Biochemist: The site mixes carboxylates and amides with exposed methionines and leucines, so a binder must cover greasy side chains without stranding their polar neighbors. The target is a HicB-like antitoxin domain-containing protein from Bacillota, and the binder is an antibody Fv.

Target: MKYNYYVEIIDINGHDRFIFRLPKELKVVEIFLNSDIQSEEIANRVLDYCTKVQNGMLEEDIINGNNCRVSIKPDYVQIQDRYAEDNDIVTIETSELMLLIDAFVLEKKKFIASNSAKK

Starting Fv: VH: QVQLVQSGAEVKKPGSSVKVSCKASGGTFNDYGYSWVRQAPGQGLEYLGYIVPKSGKTNYNEKFKGRVTITADKSTSTAYMELSSLRSEDTAVYYCARYSDLRDDTGNAFDVWGQGTMVTVSS VL: DVVMTQSPLSLPVTLGQPASISCRSSQSEEPLTLRLYLNWFQQRPGQSPRRLIYKASNRASGVPDRFSGSGSGTDFTLKISRVEAEDVGVYYCMQALKLPFTFGQGTKLEIK

Computed backbone of the complex, before any changes:
Amino acid sequence: MKYNYYVEIIDINGHDRFIFRLPKELKVVEIFLNSDIQSEEIANRVLDYCTKVQNGMLEEDIINGNNCRVSIKPDYVQIQDRYAEDNDIVTIETSELMLLIDAFVLEKKKFIASNSAKK
Amino acid sequence: QVQLVQSGAEVKKPGSSVKVSCKASGGTFNDYGYSWVRQAPGQGLEYLGYIVPKSGKTNYNEKFKGRVTITADKSTSTAYMELSSLRSEDTAVYYCARYSDLRDDTGNAFDVWGQGTMVTVSS
Amino acid sequence: DVVMTQSPLSLPVTLGQPASISCRSSQSEEPLTLRLYLNWFQQRPGQSPRRLIYKASNRASGVPDRFSGSGSGTDFTLKISRVEAEDVGVYYCMQALKLPFTFGQGTKLEIK
Repeated sequence: MKYNYYVEIIDINGHDRFIFRLPKELKVVEIFLNSDIQSEEIANRVLDYCTKVQNGMLEEDIINGNNCRVSIKPDYVQIQDRYAEDNDIVTIETSELMLLIDAFVLEKKKFIASNSAKK
Repeated sequence: QVQLVQSGAEVKKPGSSVKVSCKASGGTFNDYGYSWVRQAPGQGLEYLGYIVPKSGKTNYNEKFKGRVTITADKSTSTAYMELSSLRSEDTAVYYCARYSDLRDDTGNAFDVWGQGTMVTVSS
Repeated sequence: DVVMTQSPLSLPVTLGQPASISCRSSQSEEPLTLRLYLNWFQQRPGQSPRRLIYKASNRASGVPDRFSGSGSGTDFTLKISRVEAEDVGVYYCMQALKLPFTFGQGTKLEIK
């Protein structure tokens, strides 16, 4: 994995909130993960499209989430936060995005398991 | 109901080529990917490559890339695999297999297999 | 290439008893994604392979419920809860995440 990440847990009104943090240049990817990857099922669908586009089994594809528009190509993914004032598009390697999605889901599962244990 | 019907058994000499056909019936040929897998007598399964007929894109297992060619004829709903420079160790049953619909989350699972084509390479 | 390692390679079983087959992948970098492309096939004597399990745990259409798949990460298992005579054959796991697609060595199930 080329990009470092860390998990931040914030207390908001007595409720812990999970936030996945990325380097500054990947801020739009960070927004995509935290805002648009709302379930493991959604993560699985994005991973499946990435895999099939990489393998040449599907043509390049576009996914629209709650906040981001995602353009999947074999070698890179372009992600745009549709609500950002500057409309910045961030480019990330397709394989690296897939690794970050894996990490996000794993860390989210750990967070959910930890909260359930607190009763 | 989808069926994959392959061409008949072949007996070949070393150094020659073989071309096996795989005709798909009962479905939309262009919506799927088609792969070739072989099995030497008493041995396991070995992936050769695939084609996506809609785009013409192929992939070959590097072990066979210089010798295997996979093509498709959309007008006859038929995939082909040609293996050149045959050797005795190429004696095997050759299967074609179809992926599920490529936009379905089962797309990389070989859901339909042909009956197999025995290719015997002997002097 | 991703190596798929099955255990055992030979599995003699008494009729009506359970059977379990292990499959381990050398692919470790995308463990969540691997299970989406982990497949099991059955090949009865003299027949073509048929799909049993896809996505590690989903039974294909027409597969009896005595067959089940499980696992995550790099370790996967096929179980038969009560072996029947028609279950004789060779079982293969396959990964379809990374090209080239690769099969395990096969597990030959026999009735003792």

Structural biologist: Every structure and binding effect here is a computational judgment, with nothing measured. H: and L: mark the heavy and light chains, each numbered sequentially, and unprefixed residues are the target's. Each step is compared with the parent, the best design so far.

Biochemist: Which direction does binding move with L:Y37E?

Structural biologist: L:Y37, in CDR-L1, hydrogen-bonds to D48 and lies against D48 and T51. Predicted binding moves sharply downward, and the variant cannot be placed reliably. Glutamate probably fails by removing the ring and setting a negative charge beside D48.

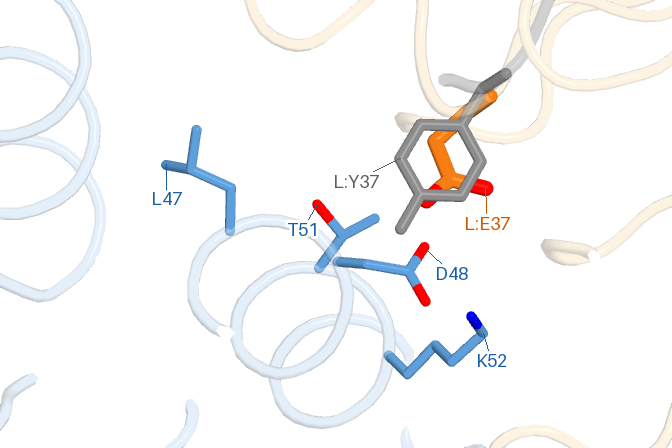
L:Y37E near L47, D48, T51 and K52, with the old side chain gray, the new one orange and target residues blue. Only one of the repeated predictions is pictured each time, with dashes for its possible hydrogen bonds; the text follows the consensus of the predictions, so the two can differ.

Biochemist: Would H:L102V hurt the binder's grip?

Structural biologist: This CDR-H3 leucine touches M57 and has a backbone hydrogen bond with K52. Binding should hold steady in the model, so the parent stays. Valine only grazes K52 and L58, while H:S55 gains contact with E59. The leucine side chain seems dispensable.

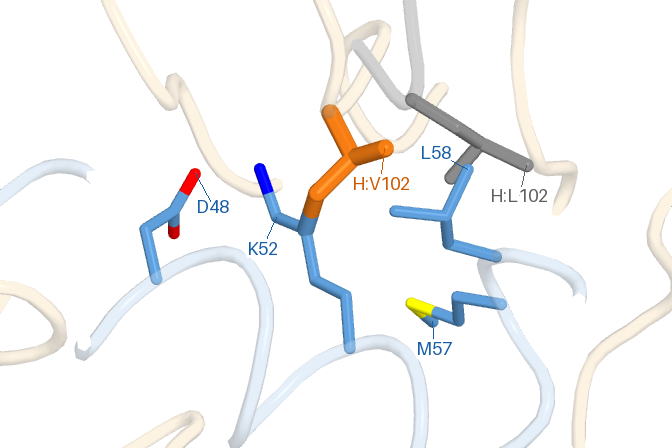
H:L102V with D48, K52, M57 and L58.

Biochemist: Where does L:L99D land relative to the parent?

Structural biologist: L:L99, in CDR-L3, rests against N55. The variant is predicted to land far below. No trustworthy pose emerges, but burying a carboxylate where leucine sat would plausibly carry a heavy desolvation cost.

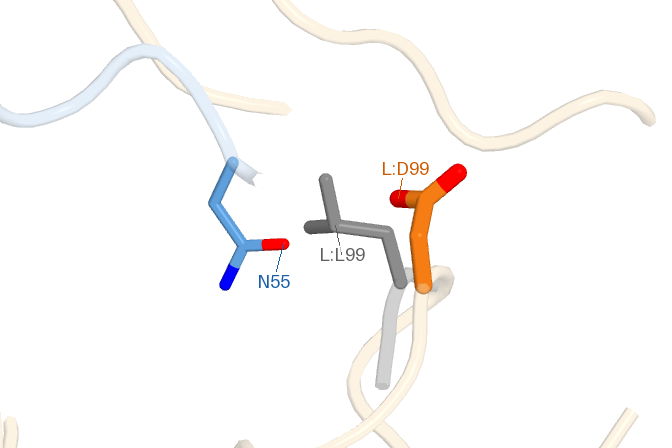
L:L99D beside N55, with the variant laid onto the parent's pose.

Biochemist: Which way does binding go with L:R35L+L:L97F?

Structural biologist: L:R35 in CDR-L1 forms a salt bridge with E40, and L:L97 in CDR-L3 just brushes T51 and N55. Computed binding goes strongly upward, making this the parent. L:L35 has no stable partner, but L:F97 covers T51 and M98 and makes a backbone hydrogen bond with N55. The ring may fill space that leucine left open, though this step cannot separate the two mutations.

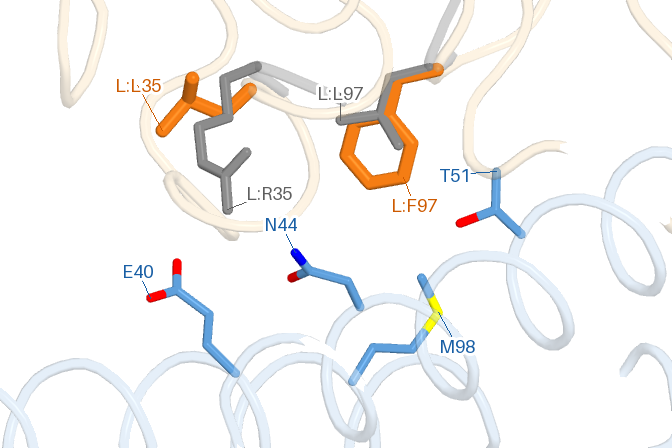
L:R35L+L:L97F with E40, N44, T51 and M98.

Biochemist: Would H:Y50L weaken the hold on the target?

Structural biologist: That CDR-H2 tyrosine hydrogen-bonds to the N55 backbone and leans on M57. Yes, binding is expected to weaken. Leucine hardly reaches M57, and H:N108 loses its contact there too. The missing hydroxyl and thinner cover over the methionine probably both matter.

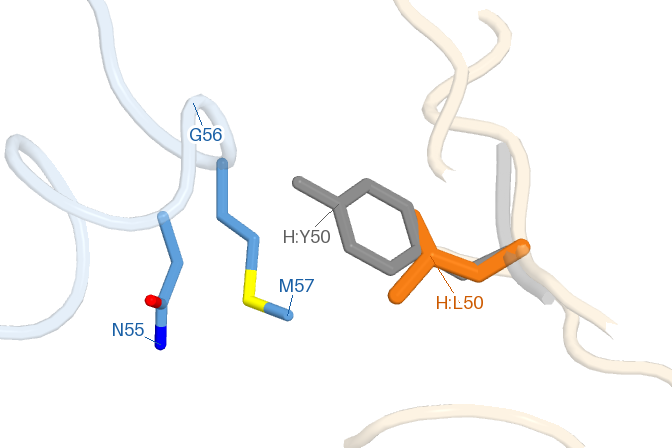
H:Y50L with N55, G56 and M57.

Biochemist: Where does H:S55Y+L:E29F fall against the parent?

Structural biologist: H:S55 in CDR-H2 skims E59, and L:E29 in CDR-L1 skims the target's L99. The prediction puts the pair below it. Tyrosine settles against L58 and E59, phenylalanine finds no lasting contact, and H:N108 leaves M57. These contacts do not reveal which mutation is responsible.

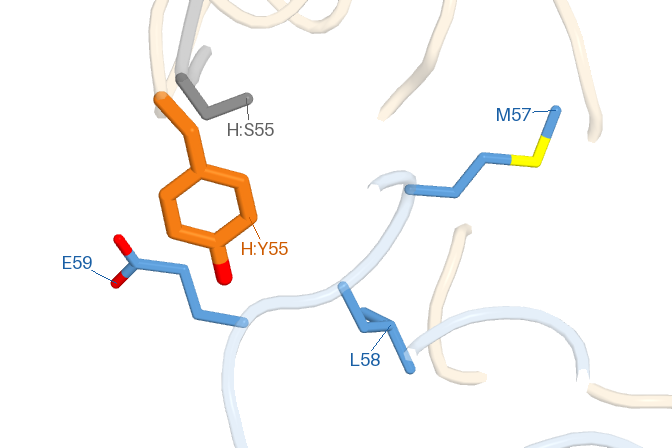
H:S55Y with M57, L58 and E59.

Biochemist: In which direction does L:L32W shift binding?

Structural biologist: L:L32, in CDR-L1, nestles among L47, D102 and V105 on the target's helices. Modelled binding drops steeply, leaving no dependable pose. I infer that a space suited to leucine cannot take an indole.

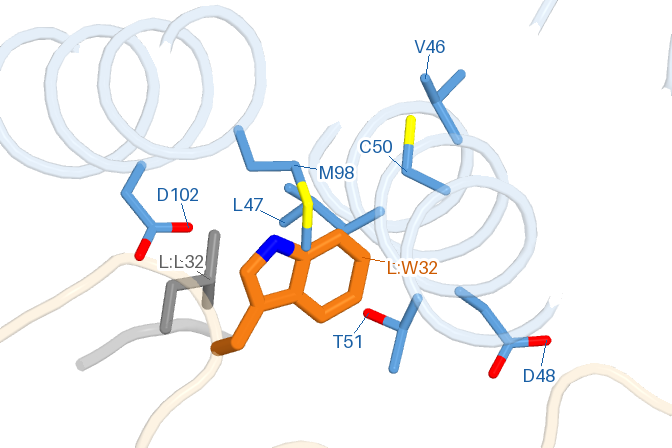
L:L32W laid onto the parent's pose, with L47, D48, T51, M98 and D102 among the residues drawn.

Biochemist: Would H:D101T loosen the grip?

Structural biologist: This CDR-H3 aspartate makes only glancing contact with K52. No, predicted binding improves, and the mutation is carried forward. Threonine meets M57 as H:L102 and H:N108 withdraw from it, and H:R103 gains Y49. A neutral side chain with a methyl group is probably a better neighbor for methionine than a carboxylate is.

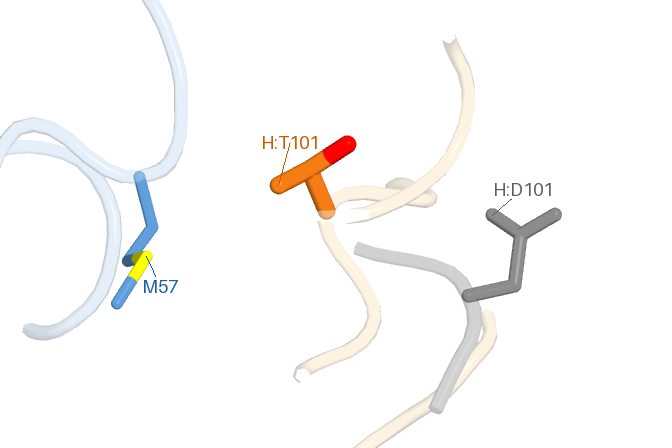
H:D101T beside M57, with the old binder laid onto the new pose.

Biochemist: How does L:E30P compare with this parent?

Structural biologist: L:E30, in CDR-L1, sits against the target's L99. The variant is computed to be on par and is not kept. Proline touches L99 and D102, but L:F97 loses T51 and M98, so gain and loss may cancel.

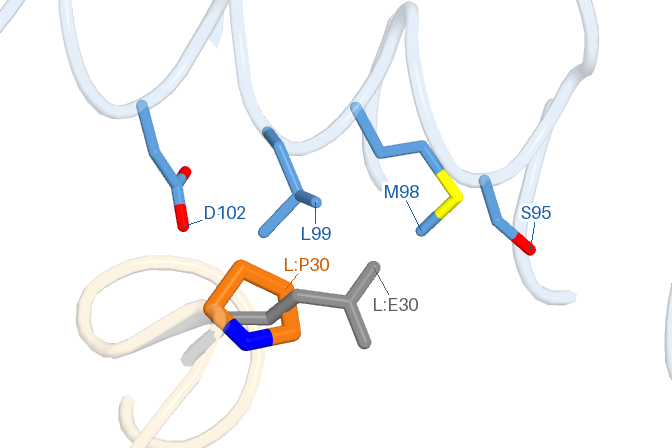
L:E30P with S95, M98, L99 and D102.

Biochemist: And which way does binding move with L:E30L?

Structural biologist: From the same glutamate contact with L99, predicted binding moves upward, and this becomes the parent. Leucine spans M98, L99 and D102, while L:E29 also meets L99. Proline removed the charge too, so the benefit more likely comes from leucine's fit to this hydrophobic patch, with L:F97 undisturbed.

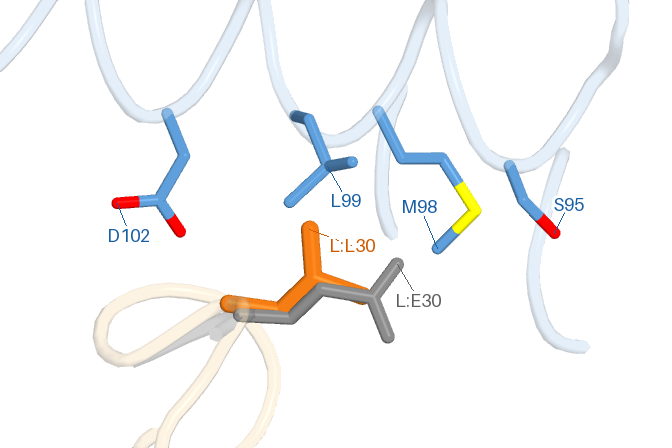
L:E30L with S95, M98, L99 and D102.

Biochemist: Would H:G33A hurt binding?

Structural biologist: This CDR-H1 glycine has no consistent target contact. No, binding is expected to stay level, and the parent stands. The added methyl reaches M57 and L:T33 hydrogen-bonds to D102, while H:S55 loses E59. Extra contact with M57 apparently does not guarantee a gain.

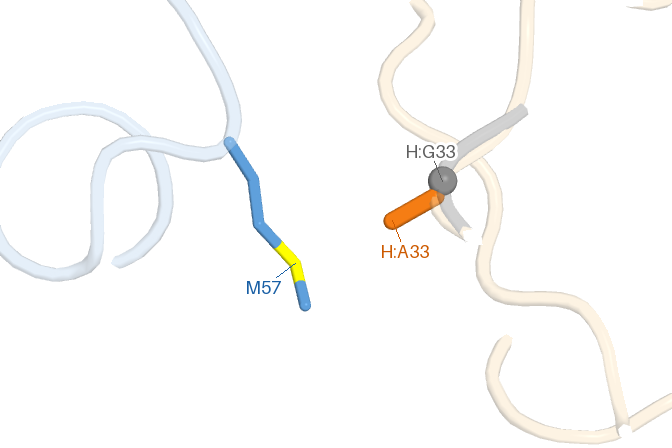
H:G33A beside M57.

Biochemist: Where does L:T33F+L:Y37T land?

Structural biologist: L:T33, in CDR-L1, lightly touches L47, T51, M98 and D102, while L:Y37 holds D48 and T51. The pair is predicted far below the parent. Phenylalanine lies across L47, T51 and M98, but L:T37 has no firm contact, and heavy-chain packing against M57, E59 and D61 thins. Losing the tyrosine is the likelier cause, given L:Y37E, although the new ring could contribute.

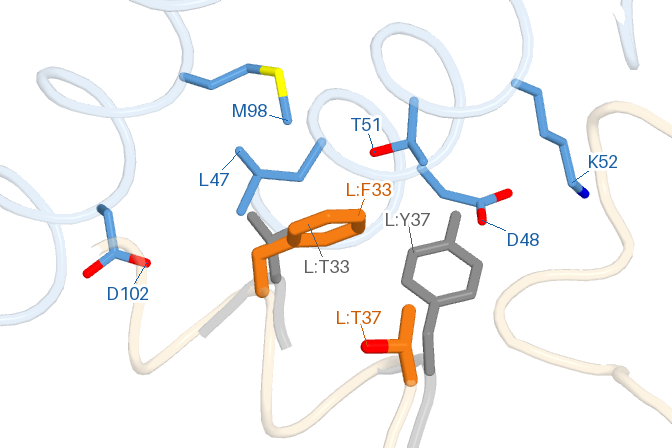
L:T33F+L:Y37T with L47, D48, T51, K52, M98 and D102.

Biochemist: Which direction does binding take with the reversion L:L35R?

Structural biologist: The leucine has no regular partner on the target. Computed binding stays flat, so leucine remains. Arginine finds no partner either, and the E40 salt bridge does not return. This suggests that L:L97F supplied the earlier paired gain, though the background has since changed.

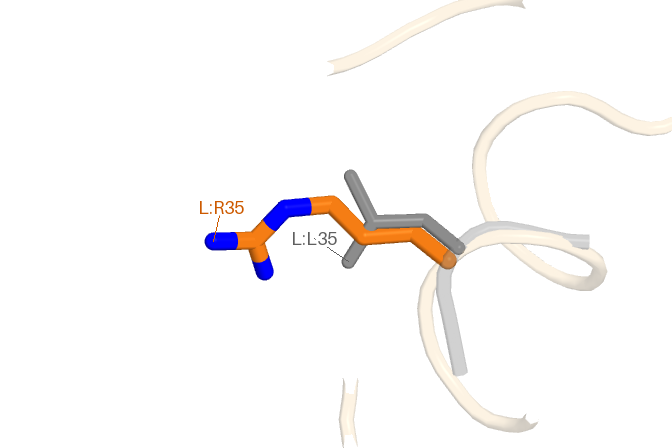
L:L35R, with no target residue close enough to be drawn.

Biochemist: Would H:T101Y+L:Y37V cost the binder any grip?

Structural biologist: H:T101 contacts M57, and L:Y37 still engages D48 and T51. Yes, modelled binding weakens. H:Y101 stays on M57, but valine loses D48 and scarcely reaches T51, and L:F97 slips off T51 as well. The loss of L:Y37 is again the suspect, without being isolated here.

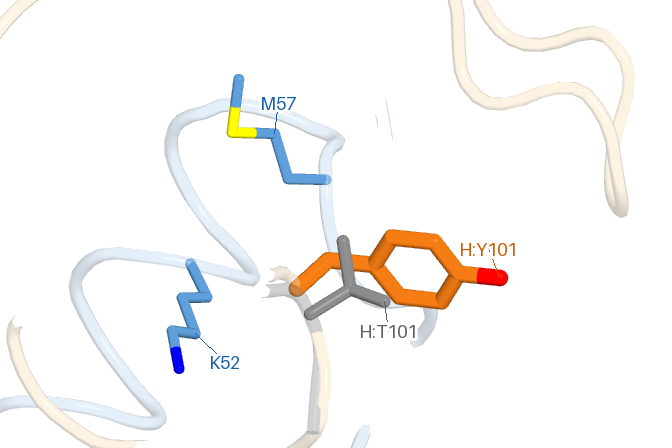
H:T101Y with K52 and M57.

Biochemist: Which design is best overall?

Structural biologist: The one carrying H:D101T+L:E30L+L:R35L+L:L97F. It is predicted to bind far better than the start, with a confidently modelled interface.

Its sequence: VH: QVQLVQSGAEVKKPGSSVKVSCKASGGTFNDYGYSWVRQAPGQGLEYLGYIVPKSGKTNYNEKFKGRVTITADKSTSTAYMELSSLRSEDTAVYYCARYSTLRDDTGNAFDVWGQGTMVTVSS VL: DVVMTQSPLSLPVTLGQPASISCRSSQSELPLTLLLYLNWFQQRPGQSPRRLIYKASNRASGVPDRFSGSGSGTDFTLKISRVEAEDVGVYYCMQAFKLPFTFGQGTKLEIK

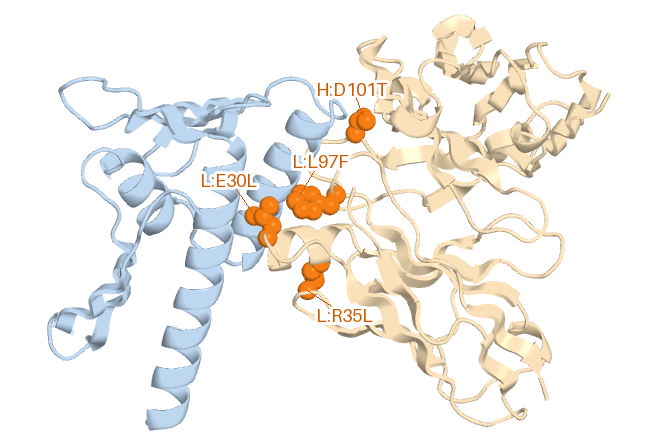
The whole final complex, with the target pale blue, the binder pale orange and side chains that differ from the start as orange spheres.

Biochemist: So what does this target want from a binder?

Structural biologist: The predictions favor tyrosines that both pack and hydrogen-bond: L:Y37 at D48 and T51, and H:Y50 at N55 and M57. They favor fitted hydrophobic cover over the helices, with phenylalanine at L:97 across T51 and M98, and leucines at L:30 on M98 and L99, L:32 between L47 and V105, and L:99 against N55. Beside M57, they prefer threonine to aspartate at H:101.

They argue against acids at L:37 or L:99, tryptophan's bulk at L:32, and trading either tyrosine for a smaller residue. H:33, H:102 and L:35 tolerate the alternatives tried, with no predicted gain.